The target is an ATP-cone domain-containing protein from the DPANN group.

Target sequence: MVKVVKKGGKKEAFVPKKIRTSVQMAAKEAGMAPRQIGDLIEDVAEPVIKLYSKRRVVKTADLRRSLLGRLDRKAKKVSAAWRRHERKRKKK

Starting antibody Fv, with each chain numbered sequentially: VH: EVQLVESGPGLVQPSQSLSITCTVSGFSLTDKQKHWVRQSPGKGLEWLGVIFSSGLKMYNAAFISRLSITKDNSKSQVFFKMNSLQPNDTAVYYCDRNFSYDISDDYWGQGTLVTVSA VL: DVLMTQSPLSLPVSLGDQASISCRSSQTLYDSNGGNYLEWYLQKPGQSPKLLIYKVSNHEYGVPDRFSGSGSGTDFTLKISRVEAEDLGVYYCFQDFFTPPTFGGGTKLEIK

Computed backbone of the complex, before any changes:
Amino acid sequence: MVKVVKKGGKKEAFVPKKIRTSVQMAAKEAGMAPRQIGDLIEDVAEPVIKLYSKRRVVKTADLRRSLLGRLDRKAKKVSAAWRRHERKRKKK
Amino acid sequence: EVQLVESGPGLVQPSQSLSITCTVSGFSLTDKQKHWVRQSPGKGLEWLGVIFSSGLKMYNAAFISRLSITKDNSKSQVFFKMNSLQPNDTAVYYCDRNFSYDISDDYWGQGTLVTVSA
Amino acid sequence: DVLMTQSPLSLPVSLGDQASISCRSSQTLYDSNGGNYLEWYLQKPGQSPKLLIYKVSNHEYGVPDRFSGSGSGTDFTLKISRVEAEDLGVYYCFQDFFTPPTFGGGTKLEIK
């Protein structure tokens, strides 16, 4: 049973669908067409899910760094959209 | 062998709903996204929507108010539902497996003709 | 929606001829990371469309070398160096860079 450790030490269940959804939403907001989004899920979300699904505990920061590192190489407009969303949430 | 087979009603009365089932074999439904496309004499080929491997969906804005795409991975089936059909919705409806740029990833069903009576 | 304009609408040929089909998009399909998101499909009589070419010039599995794609940005071309009977049908260009993805109106390759 994989656990995600958030900032502040709180633990939550590791939910692969949440990772896929986050990538999809960022890609959609970046204006990607459906097949590009599908390719991005296969090339970014799935490898990260596979890598971290074997661990008992995963830090949110490590998960975020892995996803954004892959997005920065594969689709810069998507990683920019992701970071833009993070900035908006901090102001609220 | 990869196959996609559409099963639909053939004839639909105006204002009724259309339901089409795409049954897939030869690959895991959890691996690839499934697209729906139709082909009509008036509008040619039109992309309608997609269900991603995650279960999330995107729809063509022109159809979003009346379109629903779902799936059942255990049955290897994708379901297409469109409400409020009119005669100009007469078309051949296809389900299509998402391709990647790897060998043999692009597969279309043979299509199912849906006729909306006048 | 991105408009995909094909020409000619009908292309009569003799077997063995070279054929050339043009596709123009109303917006650039070029992405600095992914290249051009332009595809070609062939629909033979009574069949569903089948992918021939993706990302402008790459062959789908089983597509003969006599097919070649070229172009960038908004202007794209599909060429058939020596038309065979199995090549007859309707050719569609397709973009999947913008939502909704859109098809061209088709070019019918037919015998004179």

None of these antibodies has been made or assayed, so every structure and binding effect here is a prediction.

Round 1 tries heavy p.Val50Tyr in CDR-H2. The starting design has no reliable pose on the target, so no contacts can be assigned to the valine. The variant comes out behind in the prediction. It has no reliable pose either, which leaves the cause open.

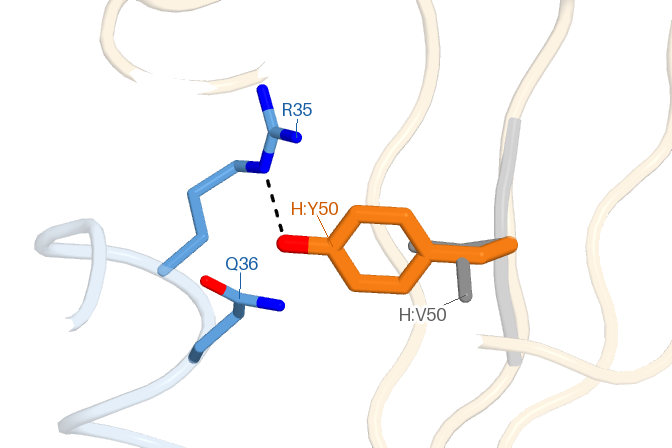
Heavy p.Val50Tyr is shown with target Arg35 and Gln36, with the old side chain gray, the new one orange and target residues blue. These views use one predicted model apiece and draw its polar contacts as dashes; the discussion ignores those that don't recur across predictions.

Round 2 combines heavy p.Ser54Pro/p.Tyr101Phe (CDR-H2 and CDR-H3) with light p.Phe94Leu (CDR-L3), at positions with no known contacts. The set is predicted to be harmless but no real gain, and is not kept. It does yield a pose: heavy Pro54 rests on target Arg20, heavy Phe101 lies against target Gln36 and Asp39 with a backbone hydrogen bond to the latter, and light Leu94 grazes target Arg35. Why these contacts bring no advantage is unclear.

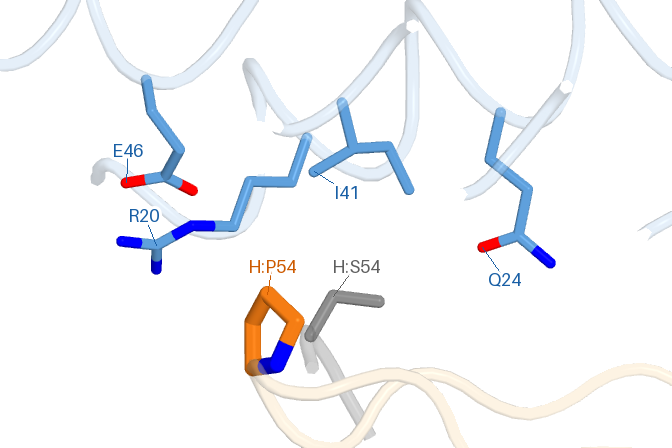
Heavy p.Ser54Pro is shown with target Arg20, Gln24, Ile41 and Glu46.

Round 3 makes light p.Glu39Lys/p.Phe94Ile, in CDR-L1 and CDR-L3, where the starting residues again have no assignable partners. The predicted effect is negative, and no trustworthy pose emerges. Swapping an acid for a base could be unfavorable against such a lysine- and arginine-rich target, though the two substitutions cannot be separated.

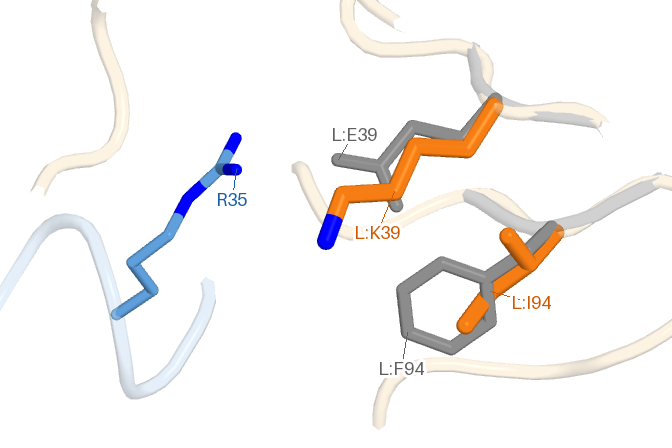
Light p.Glu39Lys/p.Phe94Ile is shown with target Arg35.

In round 4, heavy p.Phe52Leu/p.Ser54Asn/p.Phe99Tyr changes two CDR-H2 residues and one in CDR-H3, all without established contacts. The combination is expected to hurt. Its placement remains uncertain, so there is no structural explanation.

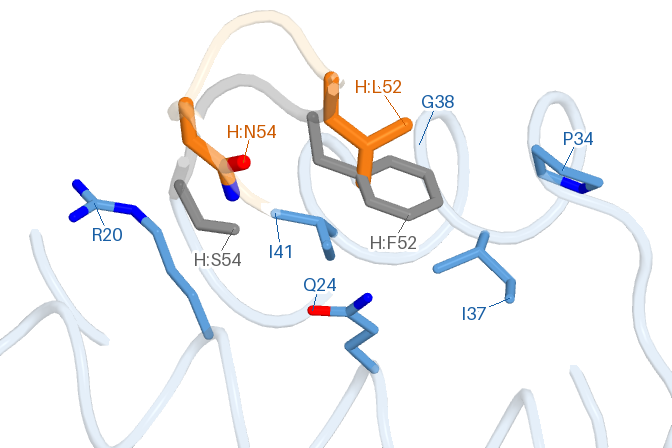
Heavy p.Phe52Leu/p.Ser54Asn is shown with target Arg20, Gln24, Pro34 and Ile37.

Round 5 puts a large aromatic in place of that same serine with heavy p.Ser54Tyr. The prediction is essentially unchanged, and the starting design remains the current lead. With neither version reliably docked, this says little about the room available there.

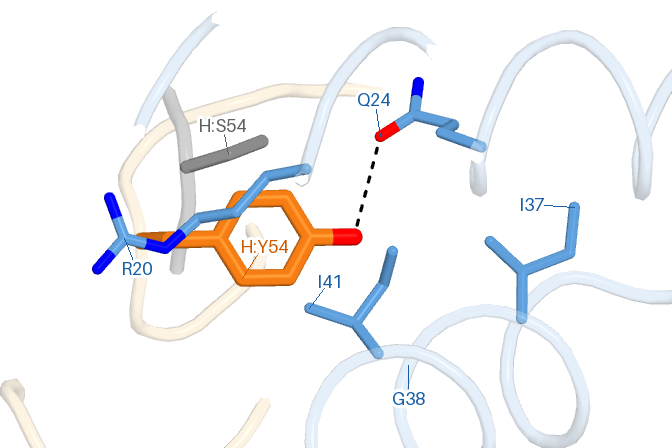
Heavy p.Ser54Tyr is shown with target Arg20, Gln24 and Ile41.

Round 6 tests light p.Pro101Arg, replacing a CDR-L3 proline with no known partner. It is predicted to be harmful and gives no dependable pose. Losing the proline's hold on loop shape or adding positive charge might be responsible.

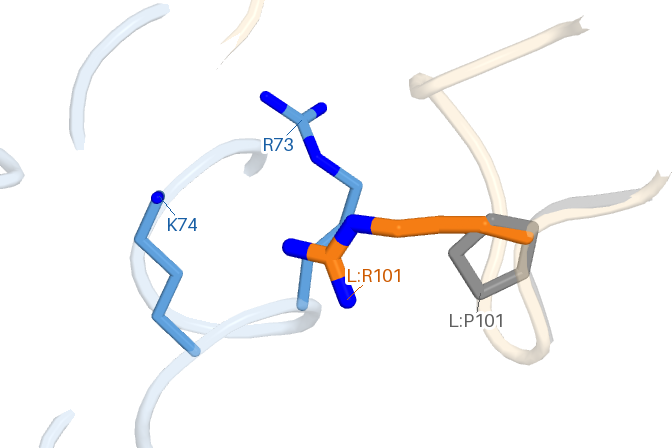
Light p.Pro101Arg is shown with target Arg73 and Lys74.

Round 7 is heavy p.Tyr101Gln, which exchanges a CDR-H3 aromatic, also without assigned contacts, for a smaller polar side chain. This comes out ahead in the prediction and becomes the current lead. The antibody now has a credible pose, yet Gln101 makes no lasting contact with the target. The benefit may be indirect, perhaps through how the loop settles.

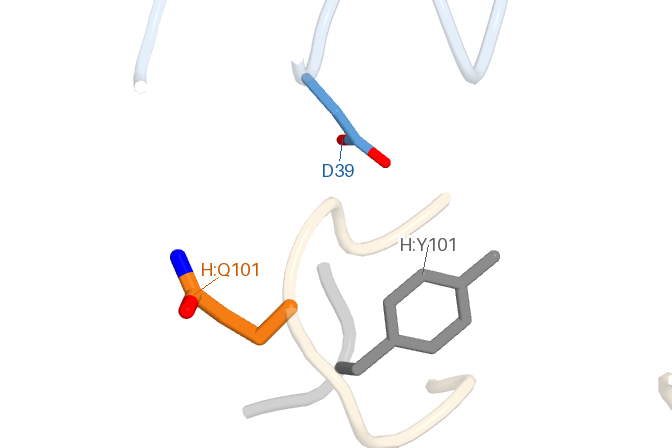
Heavy p.Tyr101Gln is shown with target Asp39.

Round 8 moves next door with heavy p.Ser100Gly, where the serine only brushes target Asp39. The substitution is expected to hurt, so it is dropped. The pose becomes uncertain again. So faint a contact hardly explains that, and extra flexibility in CDR-H3 is a possible cause.

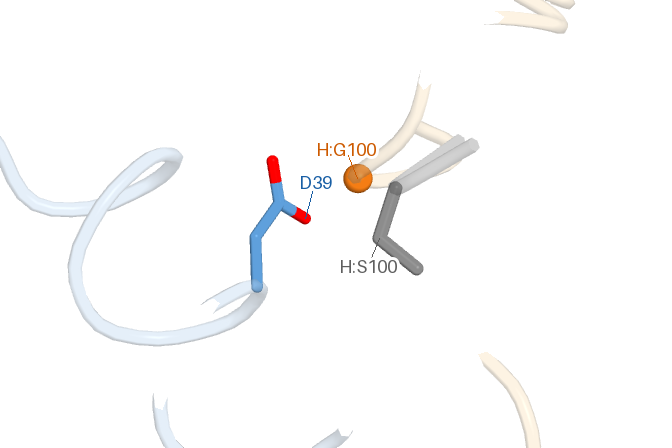
Heavy p.Ser100Gly is shown with target Asp39.

Round 9 pairs heavy p.Phe52Ser with light p.Phe94Gly. Heavy Phe52 lies against target Pro34, Ile37, Gly38 and Ile41, while light Phe94 just reaches target Arg35. The predicted effect is strongly negative, and the pose is lost. Uncovering that nonpolar patch is a plausible cause, but removing the light-chain ring could also disturb the antibody itself.

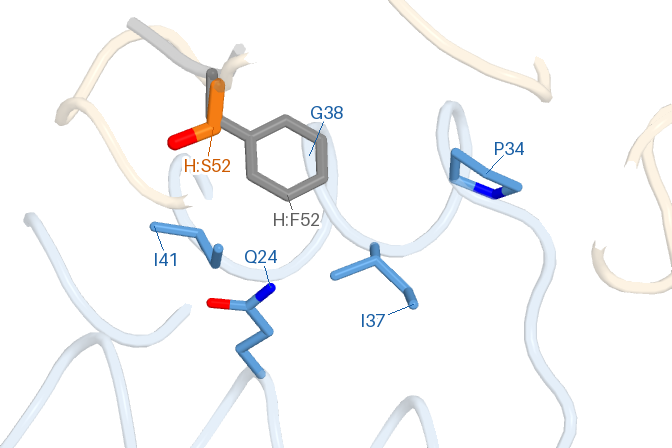
Heavy p.Phe52Ser is shown with target Gln24, Pro34, Ile37, Gly38 and Ile41.

Round 10 tries heavy p.Ser53Asp in CDR-H2, where the serine hydrogen-bonds to target Glu42. The variant comes out far ahead in the prediction and takes over as the current lead. Asp53 only skims target Lys17, while light Tyr37 gains packing against target Arg35. These contacts seem too modest to explain the gain. The acid may suit the basic helix carrying target Lys17 and Arg20, and may shift the pose as it leaves target Glu42.

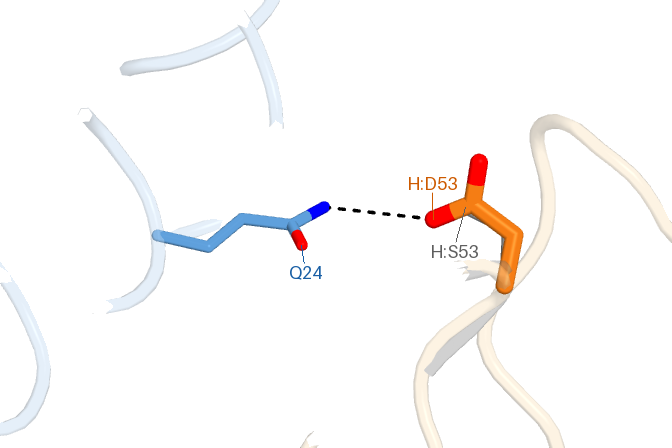
Heavy p.Ser53Asp is shown with target Gln24.

Round 11 revisits heavy p.Ser100Gly, now that the serine has no persistent target contact. This time the predicted effect is neutral, and the serine stays. Gly100 makes glancing contact with target Arg35. The contrast with round 8 suggests that a better-anchored antibody can tolerate a looser loop.

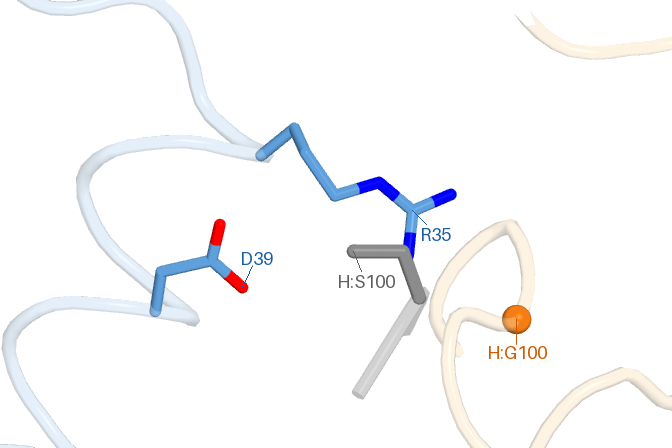
Heavy p.Ser100Gly is shown with target Arg35 and Asp39.

Round 12 introduces light p.Tyr37Lys/p.Asp96Gln/p.Phe98Ile. In CDR-L1, Tyr37 packs against target Arg35 and Gln36 and hydrogen-bonds to target Asp39. In CDR-L3, Asp96 packs and forms a salt bridge with target Arg35, and Phe98 grazes target Ala33.

The trio comes out behind in the prediction. Light Lys37 hardly reaches target Gln36 and Asp39, light Gln96 packs on target Arg35 and hydrogen-bonds to its backbone, and light Ile98 still grazes target Ala33. Light Pro101 gains contact with target Pro34, but heavy Ser54 leaves target Thr21 and light Lys55 loses its salt bridge to target Asp39. Losing the tyrosine's broad contact and adding positive charge near target Arg35 may both contribute.

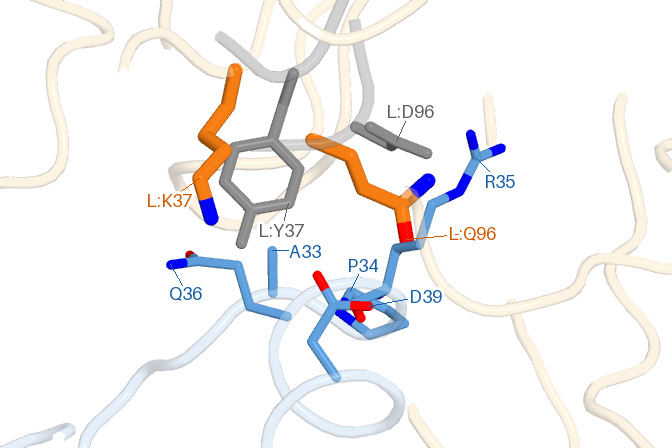
Light p.Tyr37Lys/p.Asp96Gln is shown with target Pro34, Arg35, Gln36 and Asp39.

Round 13 joins heavy p.Ser54Tyr with light p.Tyr37Asn. The serine sits against target Thr21 and hydrogen-bonds to target Gln24, and the tyrosine has the contacts just described. The pair is predicted to be very harmful. Heavy Tyr54 lies on target Arg20 and Ile41 instead, and light Asn37 offers only a hydrogen bond to target Gln36. Heavy His35 loses target Pro34, and heavy Leu56 and Lys57 lose target Lys28. The bulky ring may displace CDR-H2 in this pose, although it was neutral in the undocked starting design and the shortened light-chain residue could matter as much.

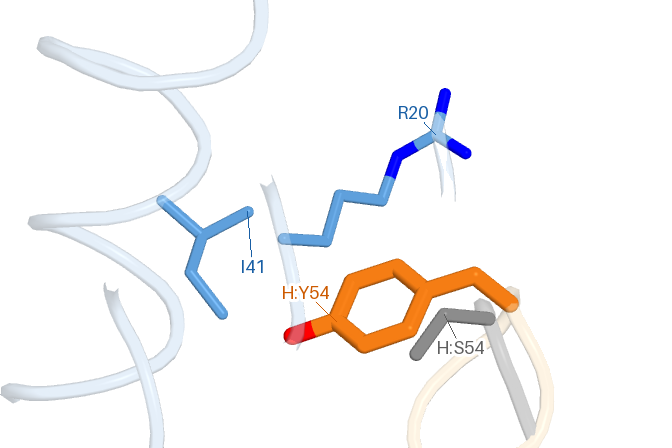
Heavy p.Ser54Tyr is shown with target Arg20 and Ile41.

Round 14 alters CDR-H3 with heavy p.Asn98Pro/p.Ser100Gln. Asn98 has marginal contact with target Arg35, and Ser100 has no steady partner. Together they are expected to help, making this the current lead.

Heavy Pro98 packs against target Arg35, and heavy Gln100 hydrogen-bonds to the backbone of target Gly38. Heavy His35 and the backbone of heavy Phe99 also engage target Arg35, and heavy Lys32 forms a salt bridge with target Glu42. In exchange, packing is lost between heavy Gln33 and target Pro34 and between light Tyr37 and target Arg35, as is the bridge from light Lys55 to target Asp39. A stiffer loop with a longer polar side chain probably fits this helix better, though neither substitution is tested alone.

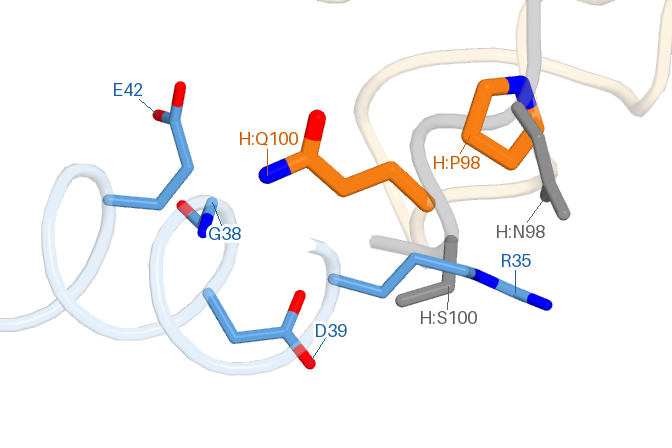
Heavy p.Asn98Pro/p.Ser100Gln is shown with target Arg35, Gly38, Asp39 and Glu42.

Round 15 combines heavy p.Phe52Ile/p.Ile103Glu with light p.Thr99Tyr. Heavy Phe52 covers target Gln24, Pro34 and Ile37, and heavy Ile103 in CDR-H3 rests on target Glu42. Light Thr99 in CDR-L3 skirts the target from Gly31 to Pro34.

The variant falls far behind in the prediction. Light Tyr99 packs on target Pro34, but heavy Ile52 scarcely reaches target Ile41 and heavy Glu103 holds no contact. Three other heavy-chain interactions disappear: Lys32 with target Glu42, His35 with target Arg35, and Asp53's hydrogen bond to target Gln24. Likely causes are the missing aromatic surface and repulsion between the new glutamate and target Glu42.

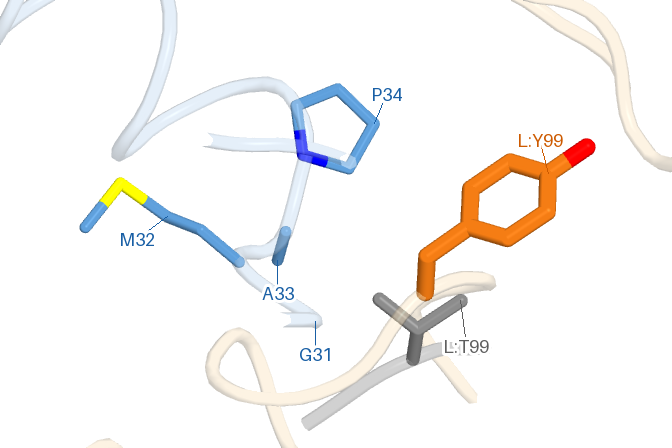
Light p.Thr99Tyr is shown with target Gly31, Met32, Ala33 and Pro34.

Round 16 makes heavy p.Met58Asn in CDR-H2, where methionine lies against target Lys28 and Pro34. The predicted effect is strongly negative, and no reliable pose survives. A short polar amide presumably cannot replace a long, flexible side chain against the proline ring and the lysine's hydrocarbon stem.

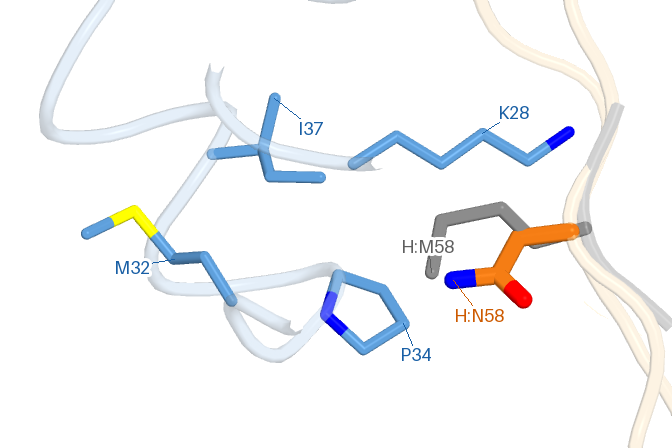
Heavy p.Met58Asn is shown with target Lys28, Met32, Pro34 and Ile37.

Round 17 brings together heavy p.Leu56Ile and light p.Tyr30Leu/p.Asp96Val. Heavy Leu56 in CDR-H2 packs against target Gln24, Met25 and Lys28, and light Tyr30 in CDR-L1 has no stable contact. Light Asp96 packs and forms a salt bridge with target Arg35, and its backbone hydrogen-bonds to target Gln36.

The set is predicted to be helpful and is kept. Heavy Ile56 retains target Gln24 and Met25, light Leu30 makes no steady contact, and light Val96 keeps only the packing on target Arg35. Light Phe97 also loses a backbone hydrogen bond to target Gln36. These contacts do not explain the gain, but they suggest the Asp96 salt bridge is dispensable here, perhaps because light Glu39 pairs with that arginine.

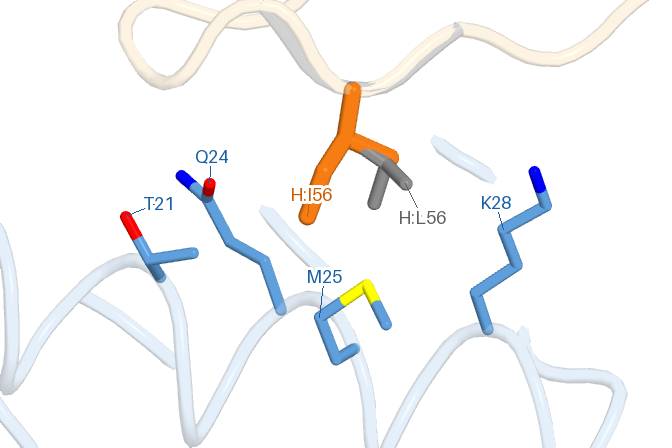
Heavy p.Leu56Ile is shown with target Thr21, Gln24, Met25 and Lys28.

That design is the best overall, far ahead of the start in the prediction and with a confidently modelled interface. It carries heavy p.Ser53Asp/p.Leu56Ile/p.Asn98Pro/p.Ser100Gln/p.Tyr101Gln and light p.Tyr30Leu/p.Asp96Val.

Final sequence: VH: EVQLVESGPGLVQPSQSLSITCTVSGFSLTDKQKHWVRQSPGKGLEWLGVIFDSGIKMYNAAFISRLSITKDNSKSQVFFKMNSLQPNDTAVYYCDRPFQQDISDDYWGQGTLVTVSA VL: DVLMTQSPLSLPVSLGDQASISCRSSQTLLDSNGGNYLEWYLQKPGQSPKLLIYKVSNHEYGVPDRFSGSGSGTDFTLKISRVEAEDLGVYYCFQVFFTPPTFGGGTKLEIK

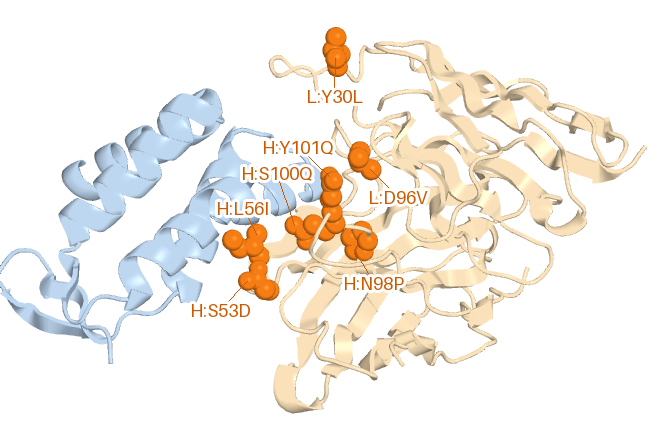
The final complex is shown with the target pale blue, the antibody pale orange and side chains that differ from the start as orange spheres.

For this target, the predictions favor nonpolar cover over its Pro34 and Ile37. Heavy Phe52 and Met58 supply it, with heavy Trp47 and Val50 also meeting the proline. Along the neighboring helix, they favor short polar residues, heavy Asp53 and Ser54, to hydrogen-bond with target Gln24, and an aliphatic residue at heavy 56 against target Met25.

Target Arg35 is the other focus. The favored arrangement packs heavy His35, heavy Pro98 and light Val96 around it, with a backbone hydrogen bond from heavy Phe99 and an opposing charge from light Glu39. Beside it, the aromatic light Tyr37 and Phe97 cover target Gln36, and heavy Gln100 reaches the backbone of target Gly38. Heavy Lys32 and Ile103 meet target Glu42, and glutamine is preferred to tyrosine at heavy 101.

The clearest predicted thing to avoid is a short polar residue at heavy 58. Tyrosine at heavy 50 and arginine at light 101 also fare poorly alone, though only in the undocked starting design. Other cautions come from combined substitutions and are less certain: avoid losing the ring at heavy 52 or light 37, adding bulk at heavy 54 in this pose, or placing like charges near target Arg35 and Glu42.